Side-chain changes in a nanobody modelled against an archaeal BrnT family toxin

The target, a BrnT family toxin from Archaea, has the sequence: MPDWKNIKLLYGDNTLDHIARHRVSLSEVHNVFDGFFIPYRINVNGALRYFVLGESYGRVLVVILEPSGTNEMLLITAFDAPDSKKKLYRGKLKSE

The starting binder, a 112-residue nanobody (VHH), has the sequence: EVQLVESGGGLVQAGGSLRLSCVASGIIISNHRLAWYRQPPGNERDWVATIGKRLTMYADSVKGRFTVSRDNAKNTLYLQMNSLEPEDTATYYCWDEKNKIWGQGTLVTVSS

Modelled complex:
Amino acid sequence: MPDWKNIKLLYGDNTLDHIARHRVSLSEVHNVFDGFFIPYRINVNGALRYFVLGESYGRVLVVILEPSGTNEMLLITAFDAPDSKKKLYRGKLKSE
Amino acid sequence: EVQLVESGGGLVQAGGSLRLSCVASGIIISNHRLAWYRQPPGNERDWVATIGKRLTMYADSVKGRFTVSRDNAKNTLYLQMNSLEPEDTATYYCWDEKNKIWGQGTLVTVSS
Repeated sequence: MPDWKNIKLLYGDNTLDHIARHRVSLSEVHNVFDGFFIPYRINVNGALRYFVLGESYGRVLVVILEPSGTNEMLLITAFDAPDSKKKLYRGKLKSE
Repeated sequence: EVQLVESGGGLVQAGGSLRLSCVASGIIISNHRLAWYRQPPGNERDWVATIGKRLTMYADSVKGRFTVSRDNAKNTLYLQMNSLEPEDTATYYCWDEKNKIWGQGTLVTVSS
């Protein structure tokens, strides 16, 4: 189980350009982890990934991570949450 | 008044290590996103590393060799630099993203 309080975030050469196509900056990824966020474990083609739901000043984002070492996460992508996930996030935020 | 004061720079042989410190006053660093930048002689300032509440991130040129950390009790940001190369020669600055404040810098010279 990762320690979500202390994460070393890694990214590949093309990842910053990829998230920029979704109009997401690394600063917004930082904002997700500076606030309230909800990690879900998912399986993608046999590989463990984390689907992280959070926000940057009201913008609800999904951040996809792949574990790569002790408290190390590889940033795969980030994008605006679809409407159903926005409702889920906002519901969980209110009950917090 | 917000101030950031770097120290720990100096002359070191290639392959060596240094630890830089950035002492903050006028802020509580645990509430701030802080970064290290460096300016090689005759060049622009380049981003090195950022530390937020839960994330740390590194420029590709330093990952695996440099570690950013902080000691909240001492209100101090650190940069541990290992396996230093001549290309790491630069003035190193700490940066507070919230207040947009730079420190004065500390010079690191790596000789071959």

Residues are numbered sequentially along each chain, without an antibody numbering scheme. The site on the target combines a helical surface (L26, S27, V29, H30, N31, F33 and D34), strand residues (I7, K8, L9 and F37) and loops (W4, K5, N6 and Y11). The nanobody meets it mainly through CDR2, with R33 of CDR1 and framework residue W47 also in contact. Every structure and outcome here is computed by a model, and none is measured in an assay.

The first variant carries R54I in CDR2. The original arginine lies against target K5, F33 and F37, hydrogen bonds to the backbone of F33 and G35, and pairs its own backbone with that of I7. The variant underperforms the starting design in silico. The model cannot place it reliably, so the reason is uncertain, though losing arginine's side-chain hydrogen bonds may be costly in this setting.

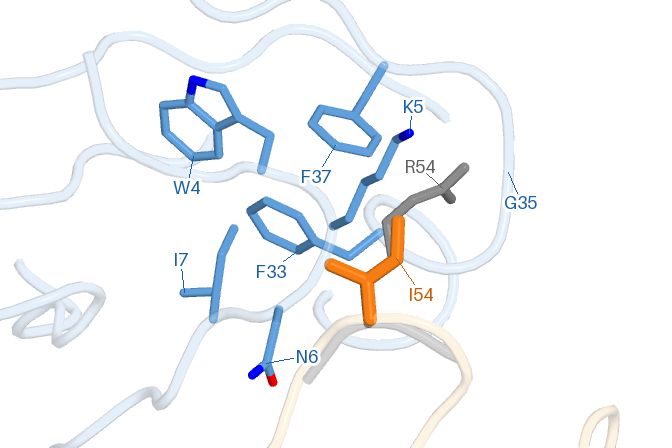
R54I near target W4, K5, I7, F33 and F37, with the old side chain in gray, the new one in orange and target residues in blue. Dashes in these pictures mark polar contacts in a single prediction; the text counts only contacts that most of the models share.

K53N alters the neighbouring lysine, which rests on target D34 and shares a backbone hydrogen bond with it. The predicted effect is strongly negative, and no dependable pose emerges. Asparagine is shorter and neutral, so it probably gives up both packing and attraction to the aspartate.

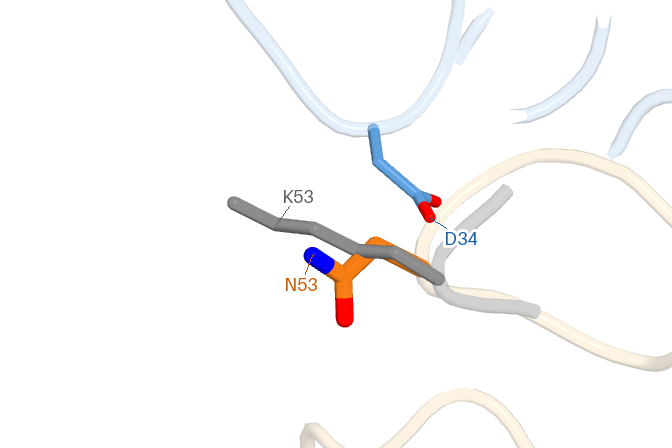
K53N beside target D34.

L55I changes a CDR2 leucine nestled among target I7, L9, V29, H30 and F33. This variant underperforms by a wide margin in silico, with its placement unresolved. The two side chains are equally large and similarly hydrophobic, which suggests that shape matters in this pocket.

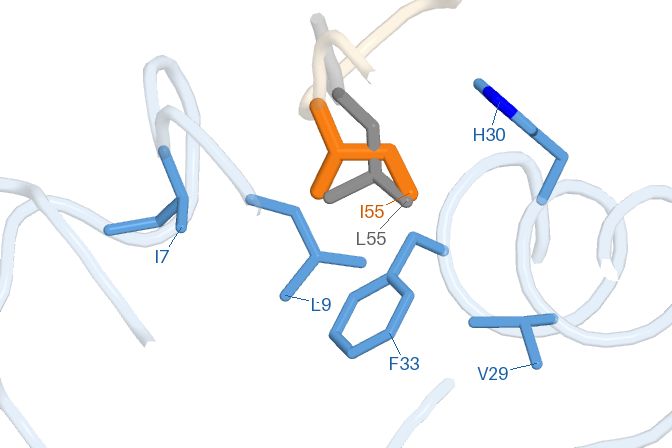
L55I among target I7, L9, V29, H30 and F33.

K53Q replaces the lysine on target D34 with a longer amide. The predicted effect is negative, and the docking is uncertain. Glutamine preserves more of lysine's reach than asparagine does, which may explain the smaller penalty, but it too lacks the charge.

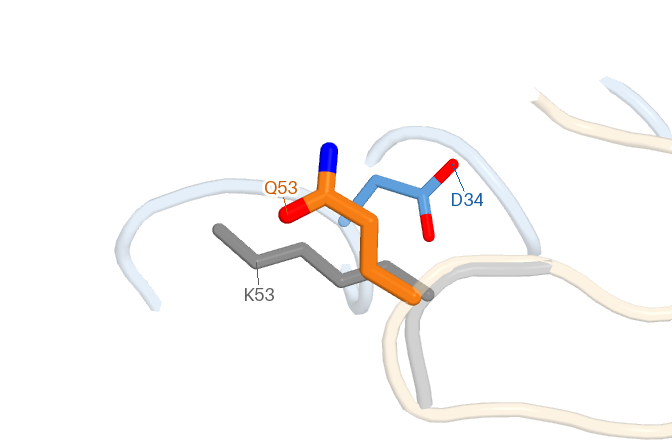
K53Q next to target D34.

With L55F, an aromatic ring takes the place of the leucine touching target I7, L9, V29, H30 and F33. The variant falls far behind in silico and yields no trustworthy complex. A rigid ring may be too bulky for a space enclosed by both strand and helix.

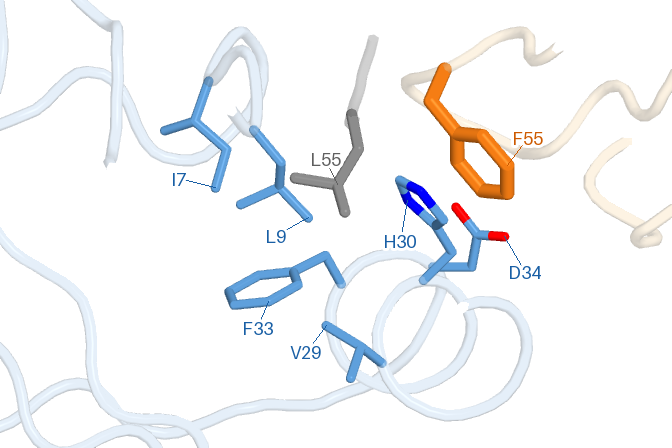
L55F with target I7, L9, V29, H30, F33 and D34.

R33S moves to CDR1, where the arginine hydrogen bonds to target S27 and N31, lies against H30 and forms a salt bridge with D34. The predicted effect is large and negative. Although the resulting pose is too uncertain to read, serine is presumably too short to span these partners, and it cannot supply a salt bridge.

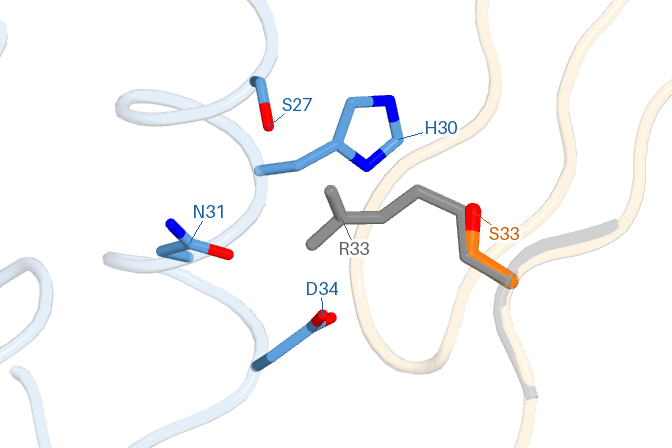
R33S, overlaid on the earlier design's pose, with target S27, H30, N31 and D34.

K53R exchanges the lysine that contacts target D34 for another basic residue. It underperforms in silico, again without a well-defined binding mode. Positive charge alone is evidently not enough, and the broad guanidinium group may fit less well than lysine's slender tip.

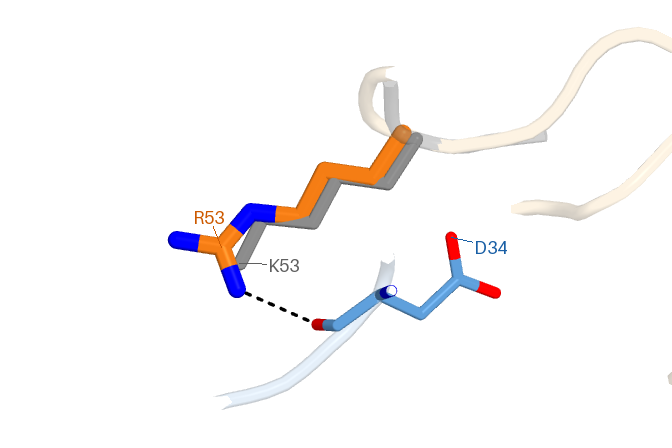
K53R alongside target D34.

M57T shortens a CDR2 methionine that leans on target L9, L26 and H30. The variant greatly outperforms the starting design in silico and becomes the best design so far. Threonine keeps all three contacts and adds a hydrogen bond to H30. It likely suits this partly polar spot because it offers a methyl group to the leucines and a hydroxyl to the histidine, while being less flexible than methionine. Subsequent variants carry T57.

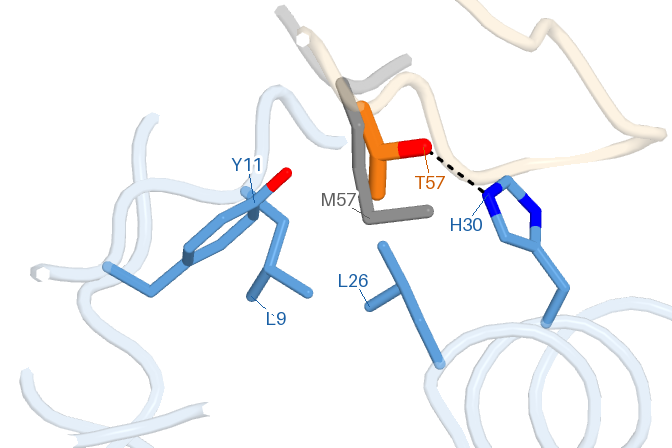
M57T with target L9, Y11, L26 and H30.

L55R introduces a charge where leucine contacts target I7, L9, V29, H30 and F33. Against the best design so far, the predicted effect is sharply negative, and the model settles on no clear arrangement. Burying a long, charged side chain among mostly nonpolar residues is probably expensive.

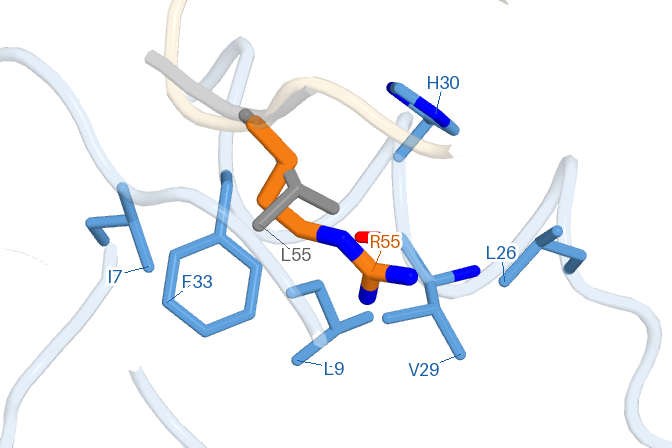
L55R, overlaid on the earlier design's pose, with target I7, L9, L26, V29, H30 and F33.

R54Q replaces the arginine that touches target K5, F33 and F37 and hydrogen bonds to the backbone at I7, F33 and G35. The variant underperforms in silico. Glutamine retains the backbone pairing with I7 and the packing on F33, but the other contacts disappear. It seems to surrender arginine's interactions without offering anything in exchange.

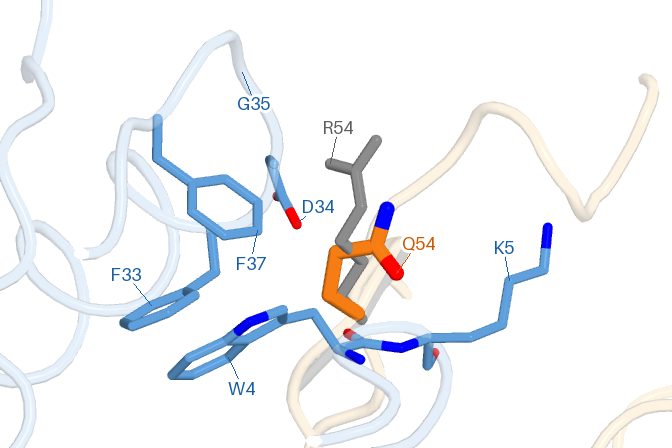
Close-up of R54Q and target W4, K5, F33, G35 and F37.

G52N adds a side chain to a CDR2 glycine that only grazes target H30 and D34. The predicted effect is heavily negative, with no reliable pose. Such faint contacts do not explain the result. There may be no room for a side chain, or the loop may need a backbone conformation that favors glycine.

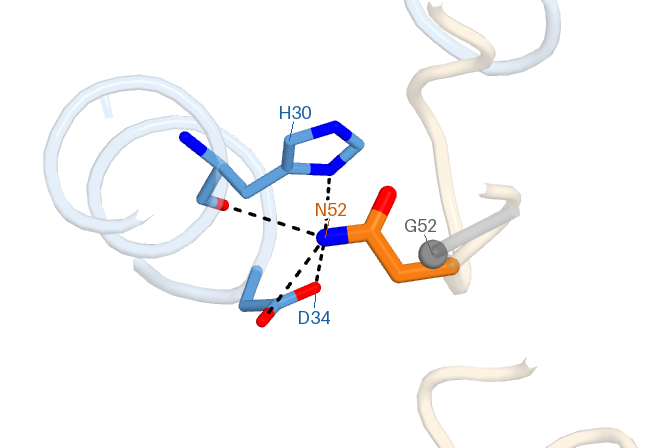
G52N near target H30 and D34.

L55V trims the leucine seated among target I7, L9, V29, H30 and F33. The predicted effect is roughly neutral, and the best design so far keeps L55. Valine loses V29 but holds the other contacts, while binder R54 trades its contact with target K5 for one with W4 and loses its hydrogen bond to G35. A smaller aliphatic residue thus appears tolerable. Valine branches close to the backbone just as isoleucine does, so branching alone cannot explain the L55I result. Isoleucine's extra carbon may matter, as may its having been tested before M57T.

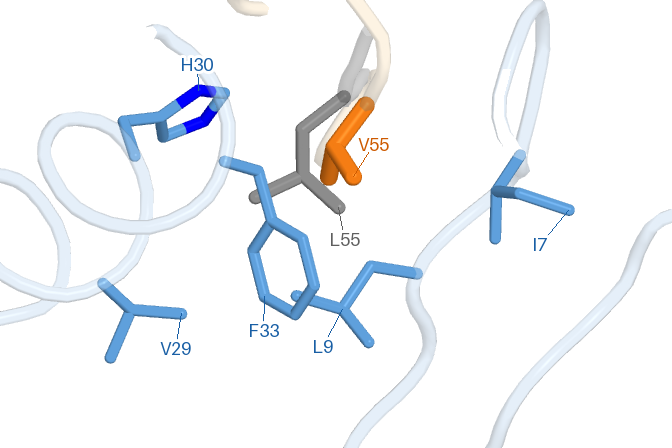
L55V among target I7, L9, V29, H30 and F33.

R33T revisits the arginine that engages target S27, H30, N31 and D34. The variant badly underperforms in silico, and its position on the target is ill defined. Like serine, threonine probably lacks the reach and charge to replace that network.

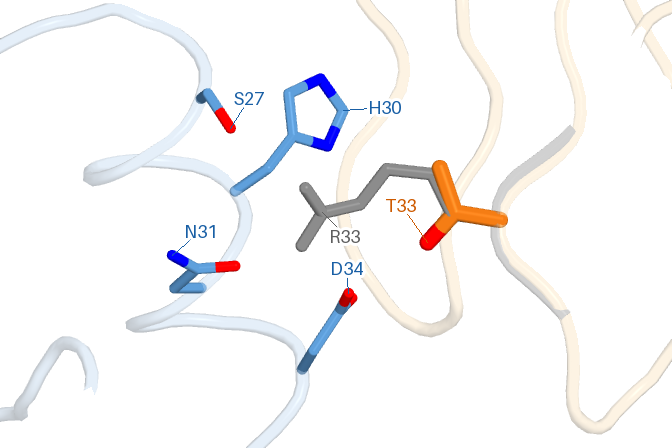
R33T, overlaid on the earlier design's pose, with target S27, H30, N31 and D34.

R33I puts a hydrophobic residue in place of the same arginine, the partner of target S27, H30, N31 and D34. Here the predicted effect is also strongly negative, and no credible pose results. Isoleucine's side chain forms neither hydrogen bonds nor salt bridges, so it is likely a poor match for this polar face of the helix.

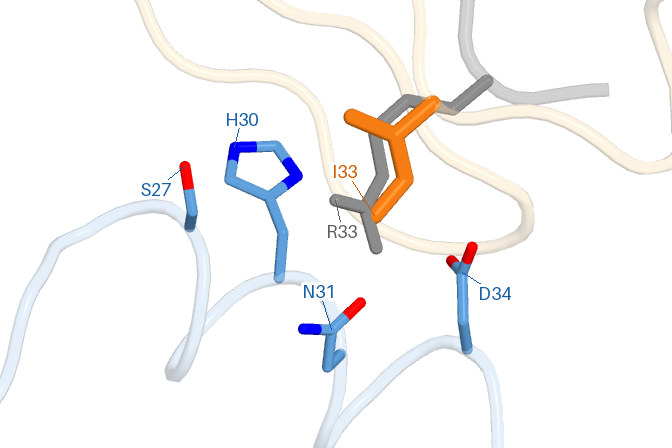
R33I facing target S27, H30, N31 and D34.

K53D reverses the charge of the lysine lying on target D34. In silico, the variant underperforms severely. The aspartate keeps both the packing and the backbone hydrogen bond, so lost contacts do not account for the drop. Repulsion between neighbouring carboxylates is the likely cause.

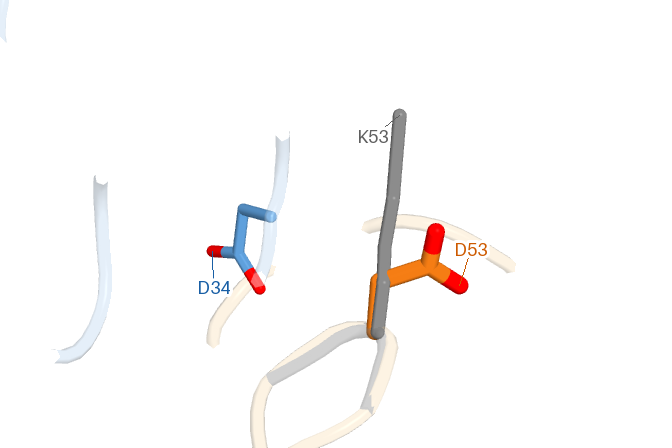
K53D beside target D34.

R54I is now made in the design carrying T57, where the arginine still contacts target K5, I7, F33, G35 and F37. This time it outperforms in silico and is carried forward. Isoleucine packs against target W4, I7, F33 and F37, and its backbone hydrogen bonds with that of N6 as well as I7. Nonpolar packing in this aromatic cluster, with the extended backbone pairing, plausibly outweighs the lost arginine contacts. The two R54I variants differ only at position 57, so the predicted benefit depends on that background. T57 may steady the loop enough for isoleucine to seat.

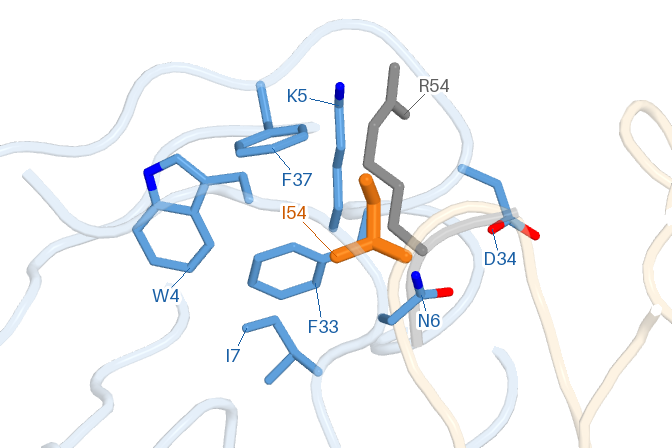
R54I with target W4, N6, I7, F33 and F37.

T50N changes a CDR2 threonine that rests against target H30. The predicted effect is negative relative to the design with I54 and T57. Asparagine still touches H30, leaving the difference unexplained by contacts, although threonine may better support the local strand.

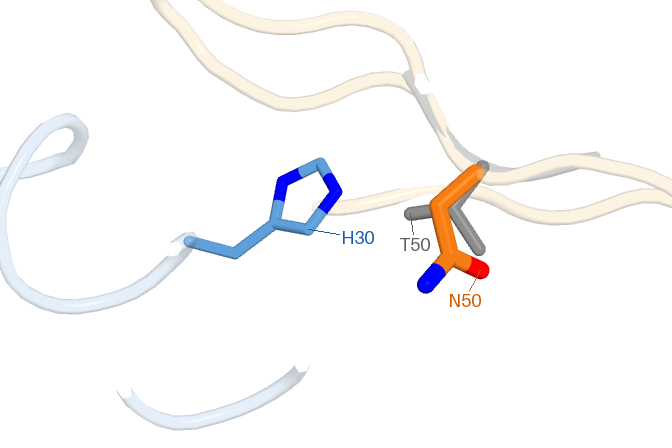
T50N next to target H30.

Y58D replaces a CDR2 tyrosine that lies along target K8 and shares a backbone hydrogen bond with Y11. The variant outperforms the best design so far in silico, and the mutation is kept. The hydrogen bond persists, but the packing on K8 is lost, as is the contact between binder L55 and target V29. No new contact explains the gain. A negative charge near K8 could be favorable, though the model shows no salt bridge.

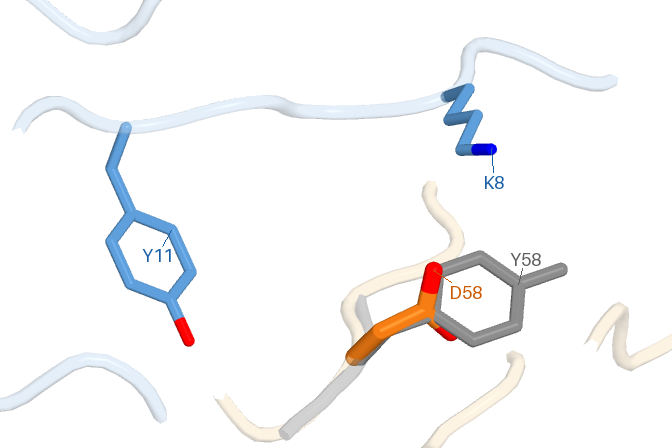
Y58D with target K8 and Y11.

The best design overall combines M57T, R54I and Y58D. It far outperforms the starting design in silico, and its interface is predicted with confidence.

Its sequence is: EVQLVESGGGLVQAGGSLRLSCVASGIIISNHRLAWYRQPPGNERDWVATIGKILTTDADSVKGRFTVSRDNAKNTLYLQMNSLEPEDTATYYCWDEKNKIWGQGTLVTVSS

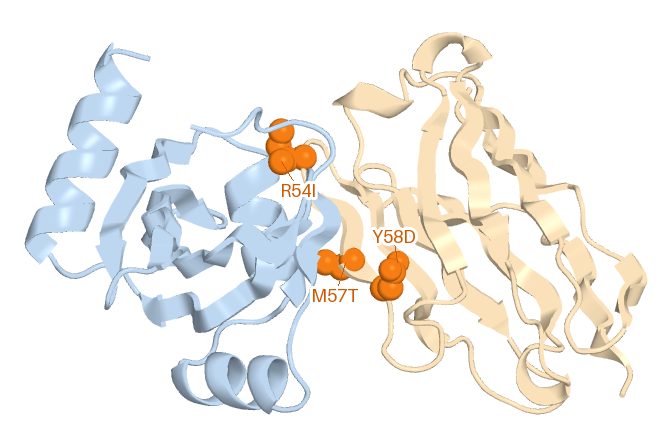
The whole final complex, with the target in pale blue, the binder in pale orange and side chains that differ from the start as orange spheres.

The predictions favor a binder whose CDR2 pairs backbone to backbone with target N6, I7 and L9, through binder positions 54 and 56, while its side chains grip the adjacent helix. Position 57 gives the largest gain with threonine, which packs on target L9 and L26 and hydrogen bonds to H30. With that threonine present, position 54 prefers isoleucine against target W4, F33 and F37. Position 55 calls for leucine or, at least alongside T57, valine in the pocket formed by target I7, L9, H30 and F33. On the polar side, the predictions favor binder R33 reaching target S27, N31 and D34, and binder K53 lying on D34. They also favor glycine at binder position 52, threonine at 50 and aspartate over tyrosine at 58. They argue against shortening R33, replacing K53 (especially with a short or acidic residue), adding a side chain such as asparagine at 52, and putting isoleucine, an aromatic ring or a charge at 55.